# Reading a minibinder interface on an Spx/MgsR regulator

The starting design is a helical minibinder of 94 residues that rests mainly its third and fourth helices against its target, a transcriptional regulator of the Spx/MgsR family from Bacillota. All structures and binding effects here are computed predictions, with no experimental measurements behind them.

Target sequence: MKIFYDYPNCTTCKRAKNFLKEHSIEFEERNLKDVNLSKKEIKDVLGNRAPKNLFNTSGKTYRDMNLKVTLKNLSFDEAVDLLAKNSSLIKRPVFIDNENKIFLIGFKENEWQILIK

Starting binder: SRDIERAVRELIPGGRFMRAVIVVVGNVIGGNLEAAVSYVQKNFPRREHPLMLEITREIVKLVAEGSGGGWSRREFLRRRRRLLRRIRRLILAR

Folding the sequences together gives this model.
Amino acid sequence: MKIFYDYPNCTTCKRAKNFLKEHSIEFEERNLKDVNLSKKEIKDVLGNRAPKNLFNTSGKTYRDMNLKVTLKNLSFDEAVDLLAKNSSLIKRPVFIDNENKIFLIGFKENEWQILIK
Amino acid sequence: SRDIERAVRELIPGGRFMRAVIVVVGNVIGGNLEAAVSYVQKNFPRREHPLMLEITREIVKLVAEGSGGGWSRREFLRRRRRLLRRIRRLILAR
């Protein structure tokens, strides 16, 4: 099963979803307004990348929580916990293909070519 | 880095495929899948993109599974060798 996490009124998410449909890639859609990623999903998605890579740094919640300063002082696990509890902080879309171990953060069309067989 | 490059040079036919495997491995390990895919697209004709993307997907899977902490160093090296042999077969069969 391939999972596509998106968010309401997200132009980037719409572009990514159109890409998936154009290439006949099946997916289960989940709305970050309604669900959270698990800590396991967050760790899998990050891989060897620093947690900042999954934070929606341009978002209102990120600014309101003063995360530019706070994040510097968080351990990896603390940052993962924060993301798991606050889906509005998560950069969107997120695409998860556990079978093939492909985890994509944000829509980068050339990167997303990896999905086309 | 030098260990992986040596393994690639031993098993992958020299030239553009060998260079591409080295570049893809380096970028995937560094967490830069975009750069890995871009290299393939810029340096290979479209007819070879399916092959190179398949190779890239396999490298992504190996790196992700190795980073998951379930494998000893010995097991990782065994799986890496198996993958490189398979990549060699894919290149030679094209």
């Amino acid at each position: 099963m391939k999972i596509f996490y998106d968010y309401p009124n997200c132009t980037t998410c719409k572009r990514a979803k159109n890409f998936l449909k154009e290439h006949s890639i099946e997916f289960e859609e989940r709305n970050l307004k309604d669900v959270n990623l698990s800590k396991k999903e967050i760790k899998d998605v990050l891989g060897n990348r620093a947690p900042k890579n999954l934070f929606n740094t341009s978002g209102k919640t990120y600014r309101d929580m003063n995360l530019k300063v706070t994040l510097k002082n968080l351990s990896f696990d603390e940052a993962v916990d924060l993301l798991a509890k606050n889906s509005s902080l998560i950069k969107r879309p997120v695409f998860i293909d556990n079978e093939n171990k492909i985890f994509l953060i944000g829509f980068k069309e050339n990167e997303w070519q990896i999905l086309i067989k | 880095s030098r260990d992986i490059e040596r393994a690639v040079r031993e098993l992958i036919p020299g030239g553009r495929f060998m260079r591409a495997v080295i570049v893809v491995v380096g970028n995937v390990i560094g967490g830069n899948l975009e750069a890995a895919v871009s290299y393939v697209q810029k340096n290979f004709p479209r007819r070879e993109h399916p092959l190179m993307l398949e190779i890239t997907r396999e490298i992504v899977k190996l790196v992700a599974e190795g980073s998951g902490g379930g494998w000893s160093r010995r097991e990782f090296l065994r799986r890496r060798r198996r993958l490189l042999r398979r990549i060699r077969r894919l290149i030679l069969a094209r």

On binder helix 3, L33, E34 and V37 cover target K108, E111 and I114, while S38 hydrogen bonds to target N110. On helix 4, T56 and R57 also meet target I114, and K61, A64 and E65 gather around target K101. Binder I29, in helix 2, adds a backbone hydrogen bond to target N48.

Each variant is built on and compared with the baseline, meaning the best design so far.

## 1. R57T

Q: What does R57T do in binder helix 4?

A: The modelled interface deteriorates sharply. Arginine lies against target I102 and I114 and hydrogen bonds to the backbone of target I114 and I116. With threonine, the binder has no reliable placement. This short side chain probably cannot span the distance to those backbone groups, and R57 stays.

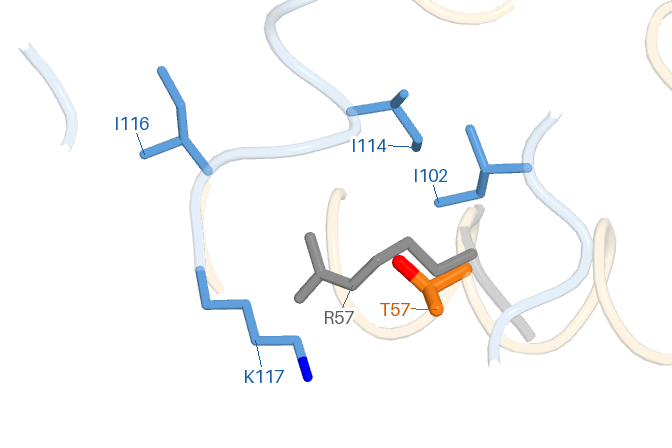
R57T overlaid on the baseline pose, with the old side chain gray, the new one orange, and target I102, I114, I116 and K117 blue. The close-ups each come from a single predicted structure, whose polar contacts are dashed; the text goes by what most predictions agree on, which may be fewer bonds.

## 2. E34N and V60D

Q: How do E34N in helix 3 and V60D in helix 4 fare together?

A: The calculation strongly disfavors the pair, so both are dropped. Binder E34 rests on target K108 and E111, and V60 only grazes target K101 and I102. The variant's position on the target is uncertain. Losing a negative charge near lysine could hurt, as could adding one near isoleucine.

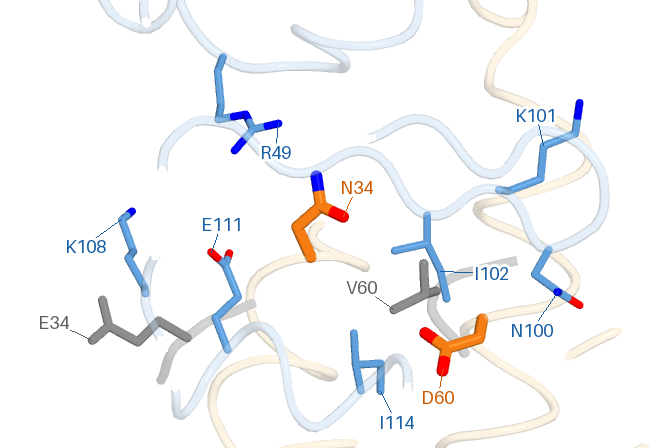
E34N and V60D on the baseline pose, near target K101, I102, K108 and E111.

## 3. G31D and L33H

Q: What follows from G31D in a binder loop and L33H in helix 3?

A: The modelled interface becomes much worse, and the baseline stands. G31 originally skims target R49, while L33 sits against target E111 and I114. No dependable arrangement emerges for the variant. Histidine may be too polar for leucine's place, or the loop may need glycine's flexibility.

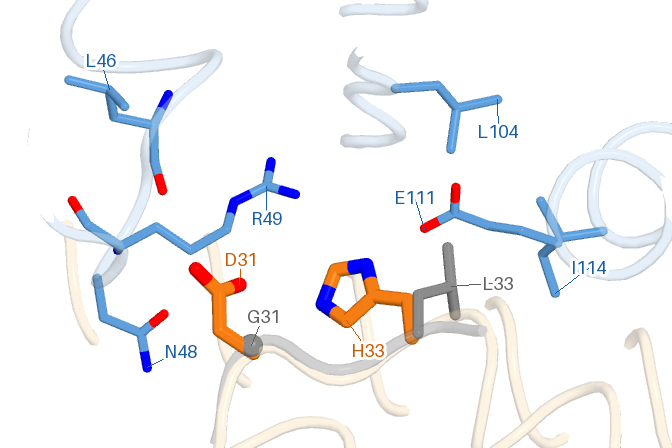
G31D and L33H superimposed on the baseline pose, with target R49, L104, E111 and I114.

## 4. I29Q and G30L

Q: How does the design respond to I29Q and G30L in helix 2?

A: The modelled interface is essentially unchanged, and neither is kept. Q29 preserves the backbone hydrogen bond to target N48, while position 30 makes no lasting target contact as glycine or leucine. A bond made through the main chain can plausibly survive a change of side chain.

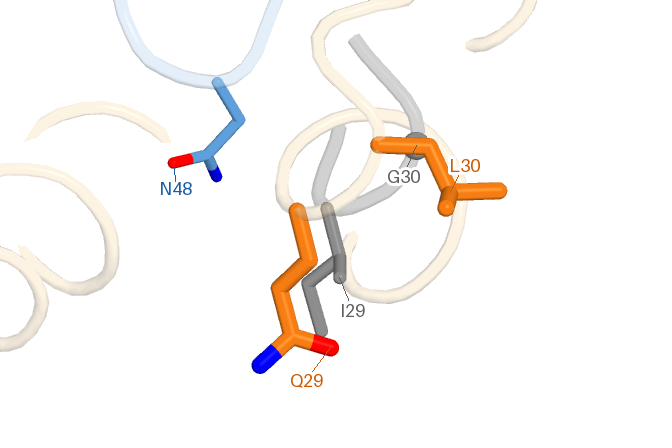
I29Q and G30L beside target N48.

## 5. L33R

Q: What happens with L33R alone?

A: It is heavily disfavored by the calculation, so leucine remains. L33 touches target E111 and I114, whereas the arginine variant cannot be placed with confidence. A nearby glutamate might seem to invite a positive charge, but the site probably rewards nonpolar contact with the isoleucine and the glutamate's carbon stem.

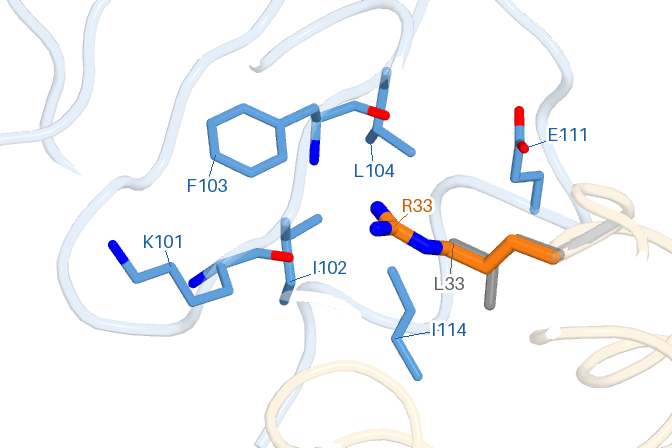
L33R laid onto the baseline pose, among target F103, L104, E111 and I114.

## 6. L33D and R57P

Q: What is the effect of combining L33D with R57P?

A: The modelled interface deteriorates severely, and the pair is discarded. In the baseline, binder L33 and R57 both reach target I114; the variant has no trustworthy binding geometry. Aspartate puts charge in a nonpolar position, while proline lacks arginine's hydrogen bond donors and can distort a helix. Either could be enough.

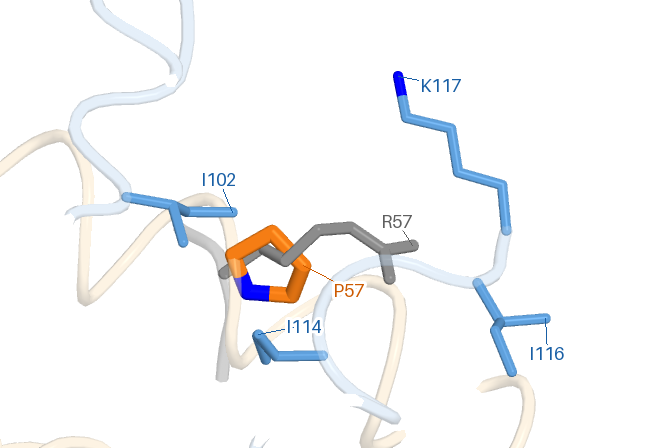
R57P on the baseline pose, with target I102, I114, I116 and K117.

## 7. S67R

Q: What does S67R do farther along helix 4?

A: The modelled interface improves greatly, and this variant becomes the baseline. Serine has no consistent partner on the target, but arginine reaches G47 in a target loop. Glycine leaves its backbone exposed, so a long side chain may be able to settle against it and extend the interface.

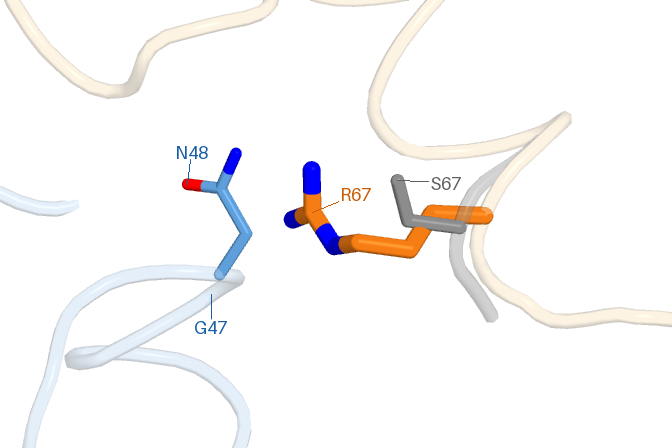
S67R next to target G47 and N48.

## 8. L33K and E65H

Q: How do L33K in helix 3 and E65H in helix 4 compare with the baseline?

A: They are strongly disfavored by the calculation and are not retained. Binder L33 meets target E111 and I114, and E65 leans on target K101. After the substitutions, no convincing complex is predicted. Charge at position 33 is a likely cause, given L33R, though E65H may contribute.

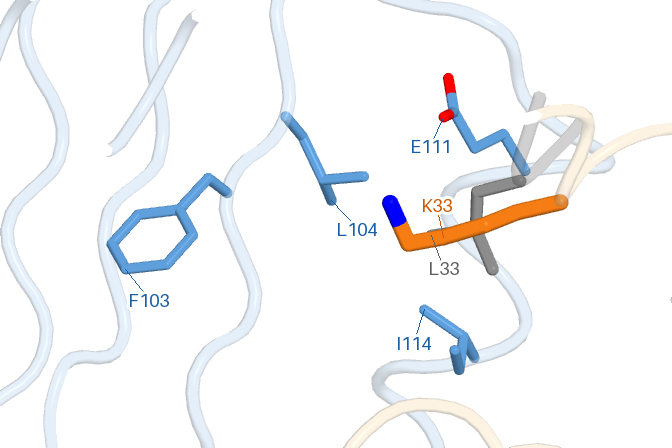
L33K with target F103, L104, E111 and I114.

## 9. G68E and R80L

Q: What comes of G68E in helix 4 with R80L in helix 5?

A: The calculation favors the pair, and both join the baseline. Where glycine had no regular contact, E68 lies against target K101 and forms a salt bridge with it, although it also approaches the like charge of target D44. Binder E65 loses its own contact with that lysine. Position 80 does not engage the target before or after, so E68 is the likelier contributor, but this variant cannot separate the two.

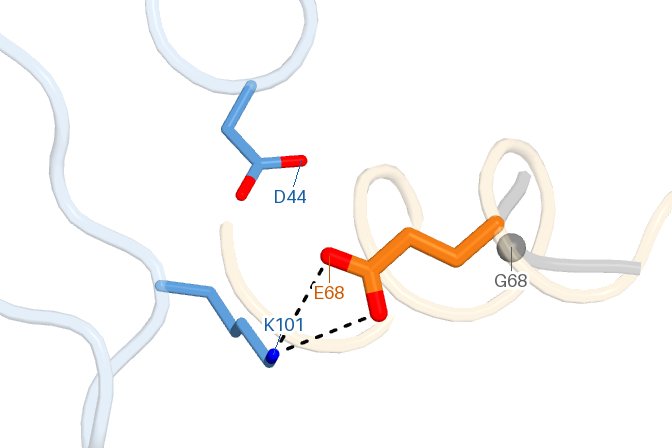
G68E with target D44 and K101.

## 10. E34W and V60F

Q: What happens when E34W and V60F introduce aromatic rings?

A: The modelled interface deteriorates markedly, and neither carries forward. Like glutamate, W34 touches target K108; it also lies against target N110 and hydrogen bonds to target N110 and E111. F60 presses on target K101 and I102, which valine only brushed. Meanwhile, binder V37 loses target I114, and E68 loses its close packing with target K101. The rings may gain local contacts by disturbing the wider fit.

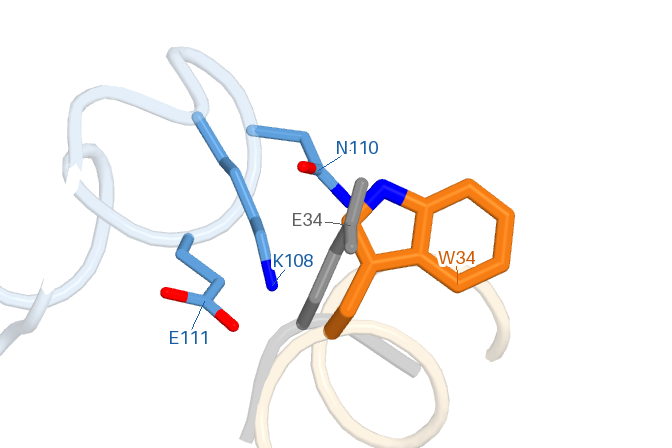
E34W beside target K108, N110 and E111.

## 11. I29M

Q: How does I29M in helix 2 fare?

A: The calculation is largely indifferent, so I29 stays. Methionine makes the same backbone hydrogen bond to target N48 as isoleucine and glutamine, which supports the idea that this position works through its main chain.

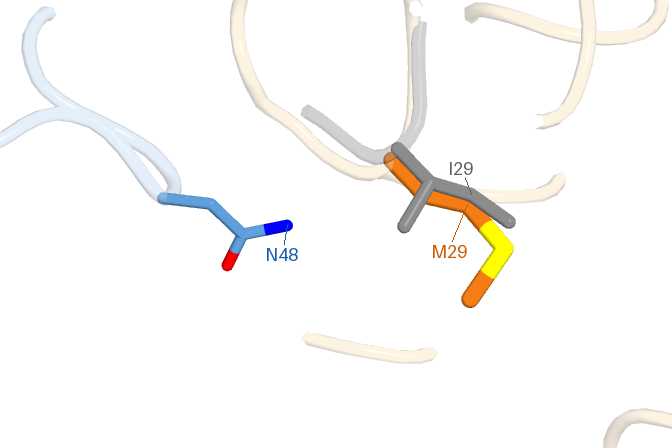
I29M near target N48.

## 12. R57Q and E68Q

Q: What do R57Q and E68Q do together in helix 4?

A: The modelled interface deteriorates, and the baseline holds. Q57 still touches target I114 and hydrogen bonds to the backbone of target I114 and I116, but lacks arginine's contacts with target I102 and K117. Q68 stays against target K101, trading the salt bridge for hydrogen bonds to that lysine and target D44. Reduced packing, lost charge pairing or both could explain the decline.

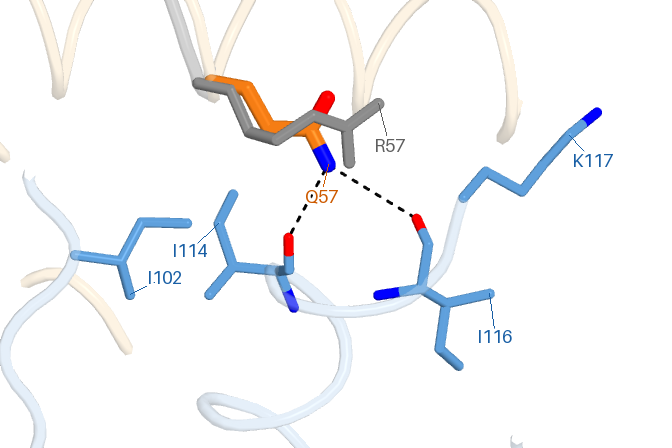
R57Q among target I102, I114, I116 and K117.

## 13. R67H

Q: What is the result of R67H?

A: The modelled interface holds about level, and arginine is retained. Histidine keeps the contact with target G47 and adds hydrogen bonds to its backbone and to target N48. These bring no clear predicted gain, suggesting that reaching the loop matters more than the exact way of engaging it.

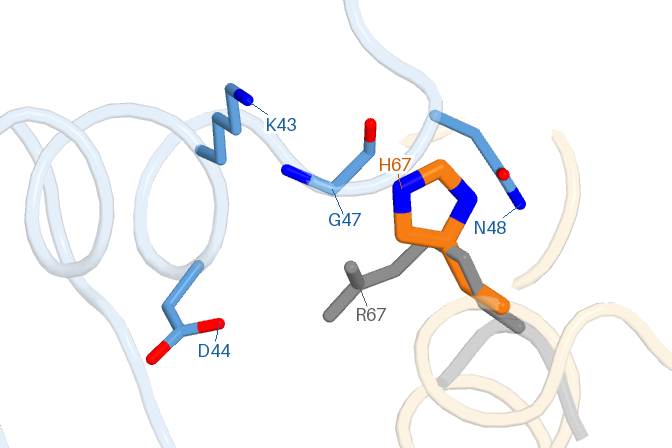
R67H with target K43, D44, G47 and N48.

## 14. E68S

Q: How does the design respond to E68S?

A: The substitution is disfavored by the calculation, so E68 remains. Serine avoids the like charge of target D44, but gives up both the packing and the salt bridge with target K101. Because binder L80 is unchanged, this comparison isolates position 68 and suggests that reaching the lysine outweighs the nearby repulsion.

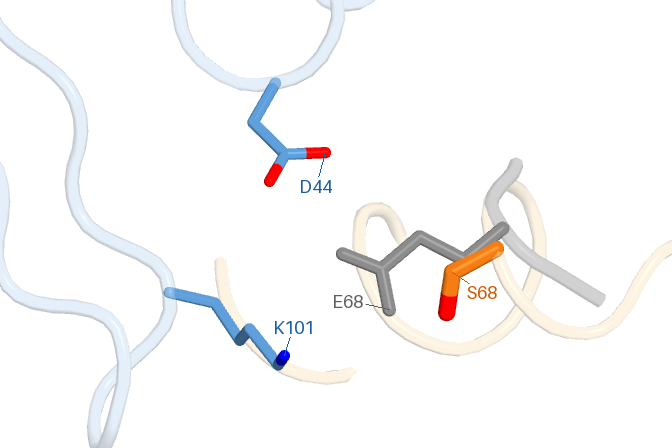
E68S beside target D44 and K101.

## 15. R57E and R67E

Q: What follows when R57E and R67E reverse charges on helix 4?

A: The modelled interface deteriorates steeply, and both arginines stay. R57 normally bonds to backbone near the target's C terminus, and R67 rests on target G47. The variant finds no reliable orientation. Glutamate cannot donate hydrogen bonds as arginine does, so it probably suits backbone carbonyls poorly, though each substitution's share is unknown.

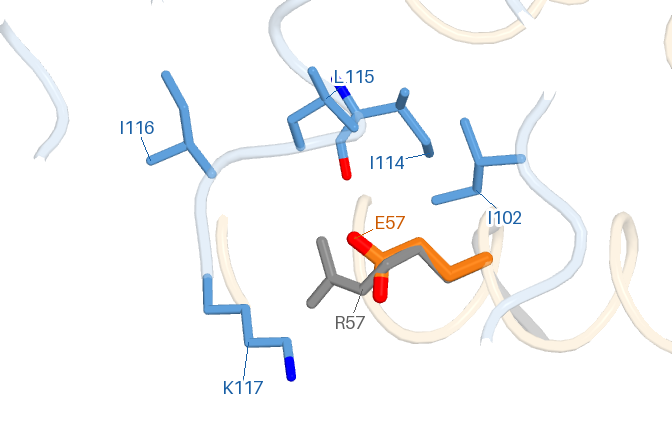
R57E overlaid on the baseline pose, near target I102, I114, I116 and K117.

## 16. Q41L

Q: What does Q41L do in helix 3?

A: The modelled interface improves, and L41 enters the baseline. Glutamine makes only glancing contact with N110 and Q113 on the target helix, whereas leucine nestles against both. Polar residues also have carbon surfaces, and leucine plausibly fits these without needing hydrogen bond partners of its own.

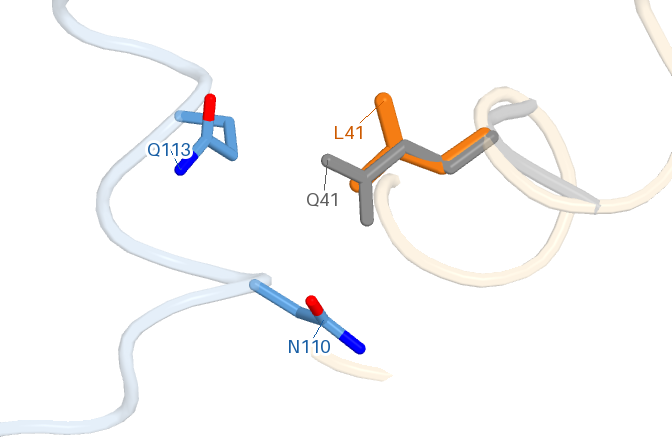
Q41L next to target N110 and Q113.

## 17. V37L and S38T

Q: How do the neighboring helix 3 substitutions V37L and S38T fare?

A: The calculation disfavors them, and both are set aside. Position 37 still touches target N110, E111 and I114, and position 38 still hydrogen bonds to target N110. Each side chain grows by a carbon, but the unchanged contacts do not explain the result.

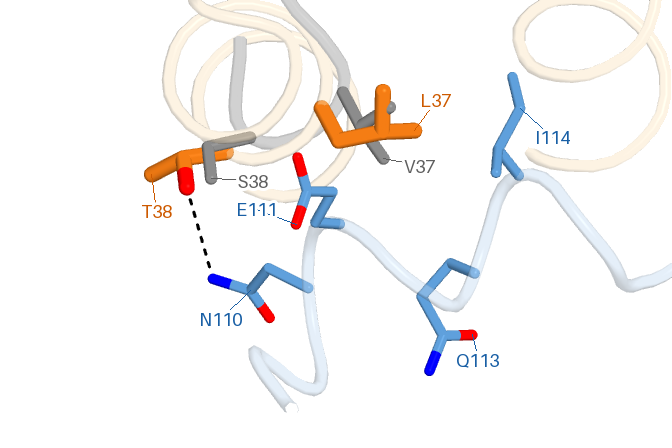
V37L and S38T with target N110, E111, Q113 and I114.

## 18. L33K

Q: What does L33K do on its own?

A: The modelled interface deteriorates greatly, so L33 is kept. Lysine preserves leucine's contact with target E111 and hydrogen bonds to the backbone of target F103, but brings its positive charge close to target R49. Binder T56 also loses target I114, which binder V60 now touches. Repulsion and the cost of shielding a charge from water may outweigh the new bond.

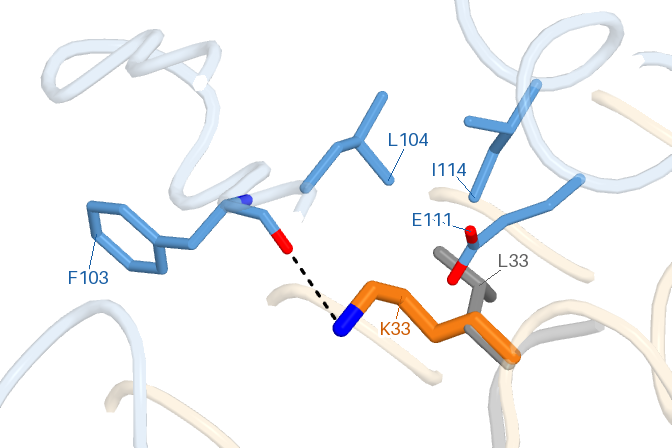
L33K amid target F103, L104, E111 and I114.

## 19. L53Y and F76I

Q: What happens with L53Y in helix 4 and F76I in helix 5?

A: The pair is strongly disfavored by the calculation and is not adopted. L53 rests on target Q113, while Y53 has no stable target contact, and neither residue at position 76 has one. Binder R46 gains contacts with target Q113 and I116, but R57 loses target I102 and its hydrogen bond to the backbone of target I114. Either substitution might shift the helices, with F76I presumably acting from within the binder.

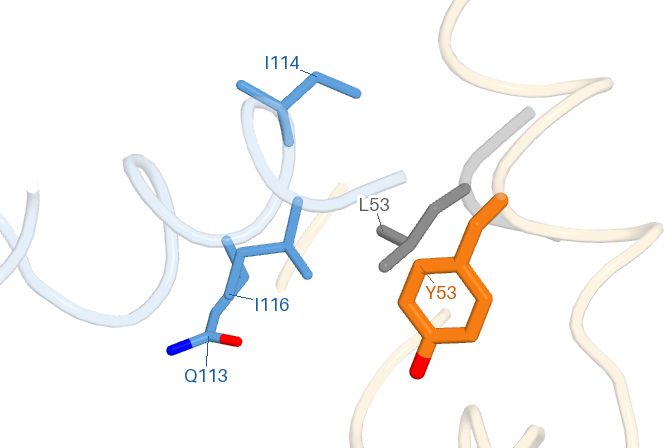
L53Y near target Q113, I114 and I116.

## The final design

The best design carries Q41L, S67R, G68E and R80L. The calculation favors it over the start by a wide margin and predicts its interface with confidence.

Final binder: SRDIERAVRELIPGGRFMRAVIVVVGNVIGGNLEAAVSYVLKNFPRREHPLMLEITREIVKLVAEGREGGWSRREFLRRLRRLLRRIRRLILAR

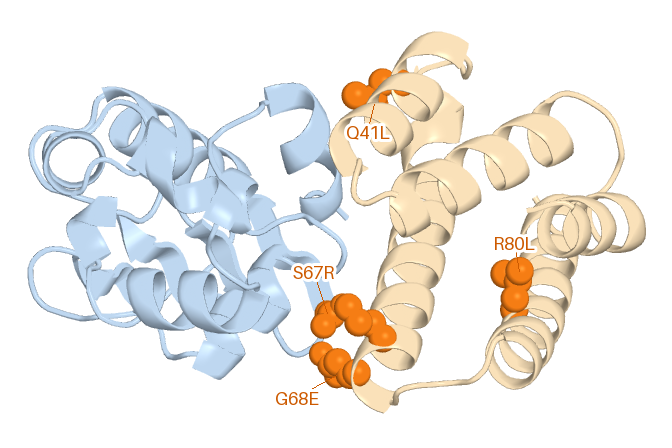
The whole final complex, with the target pale blue, the binder pale orange and the side chains that differ from the start as orange spheres.

## What this target wants from a binder

The predictions favor an interface built around the target's C-terminal helix. At binder position 33, they prefer nonpolar leucine to lysine or arginine, and variants containing histidine or aspartate there also fare badly. At position 57, they favor arginine, which combines a long stem for packing with hydrogen bond donors for the target backbone. Binder E34, V37, S38, L53 and T56 complete this patch, and leucine is preferred to glutamine at position 41, against target N110 and Q113.

Farther along helix 4, the predictions reward reach: arginine or histidine at position 67 to meet target G47, and glutamate at 68 to pair with target K101. Position 29 tolerates the side chains tried, and L80 has no demonstrated role of its own.

The predictions argue against charge at position 33 and against shortening R57. With less certainty about the individual substitutions, they also discourage extra bulk at 34 and 60, or at 37 and 38, and the pairing of L53Y with F76I. New contacts appear most useful when they extend the modelled interface while leaving its central fit intact.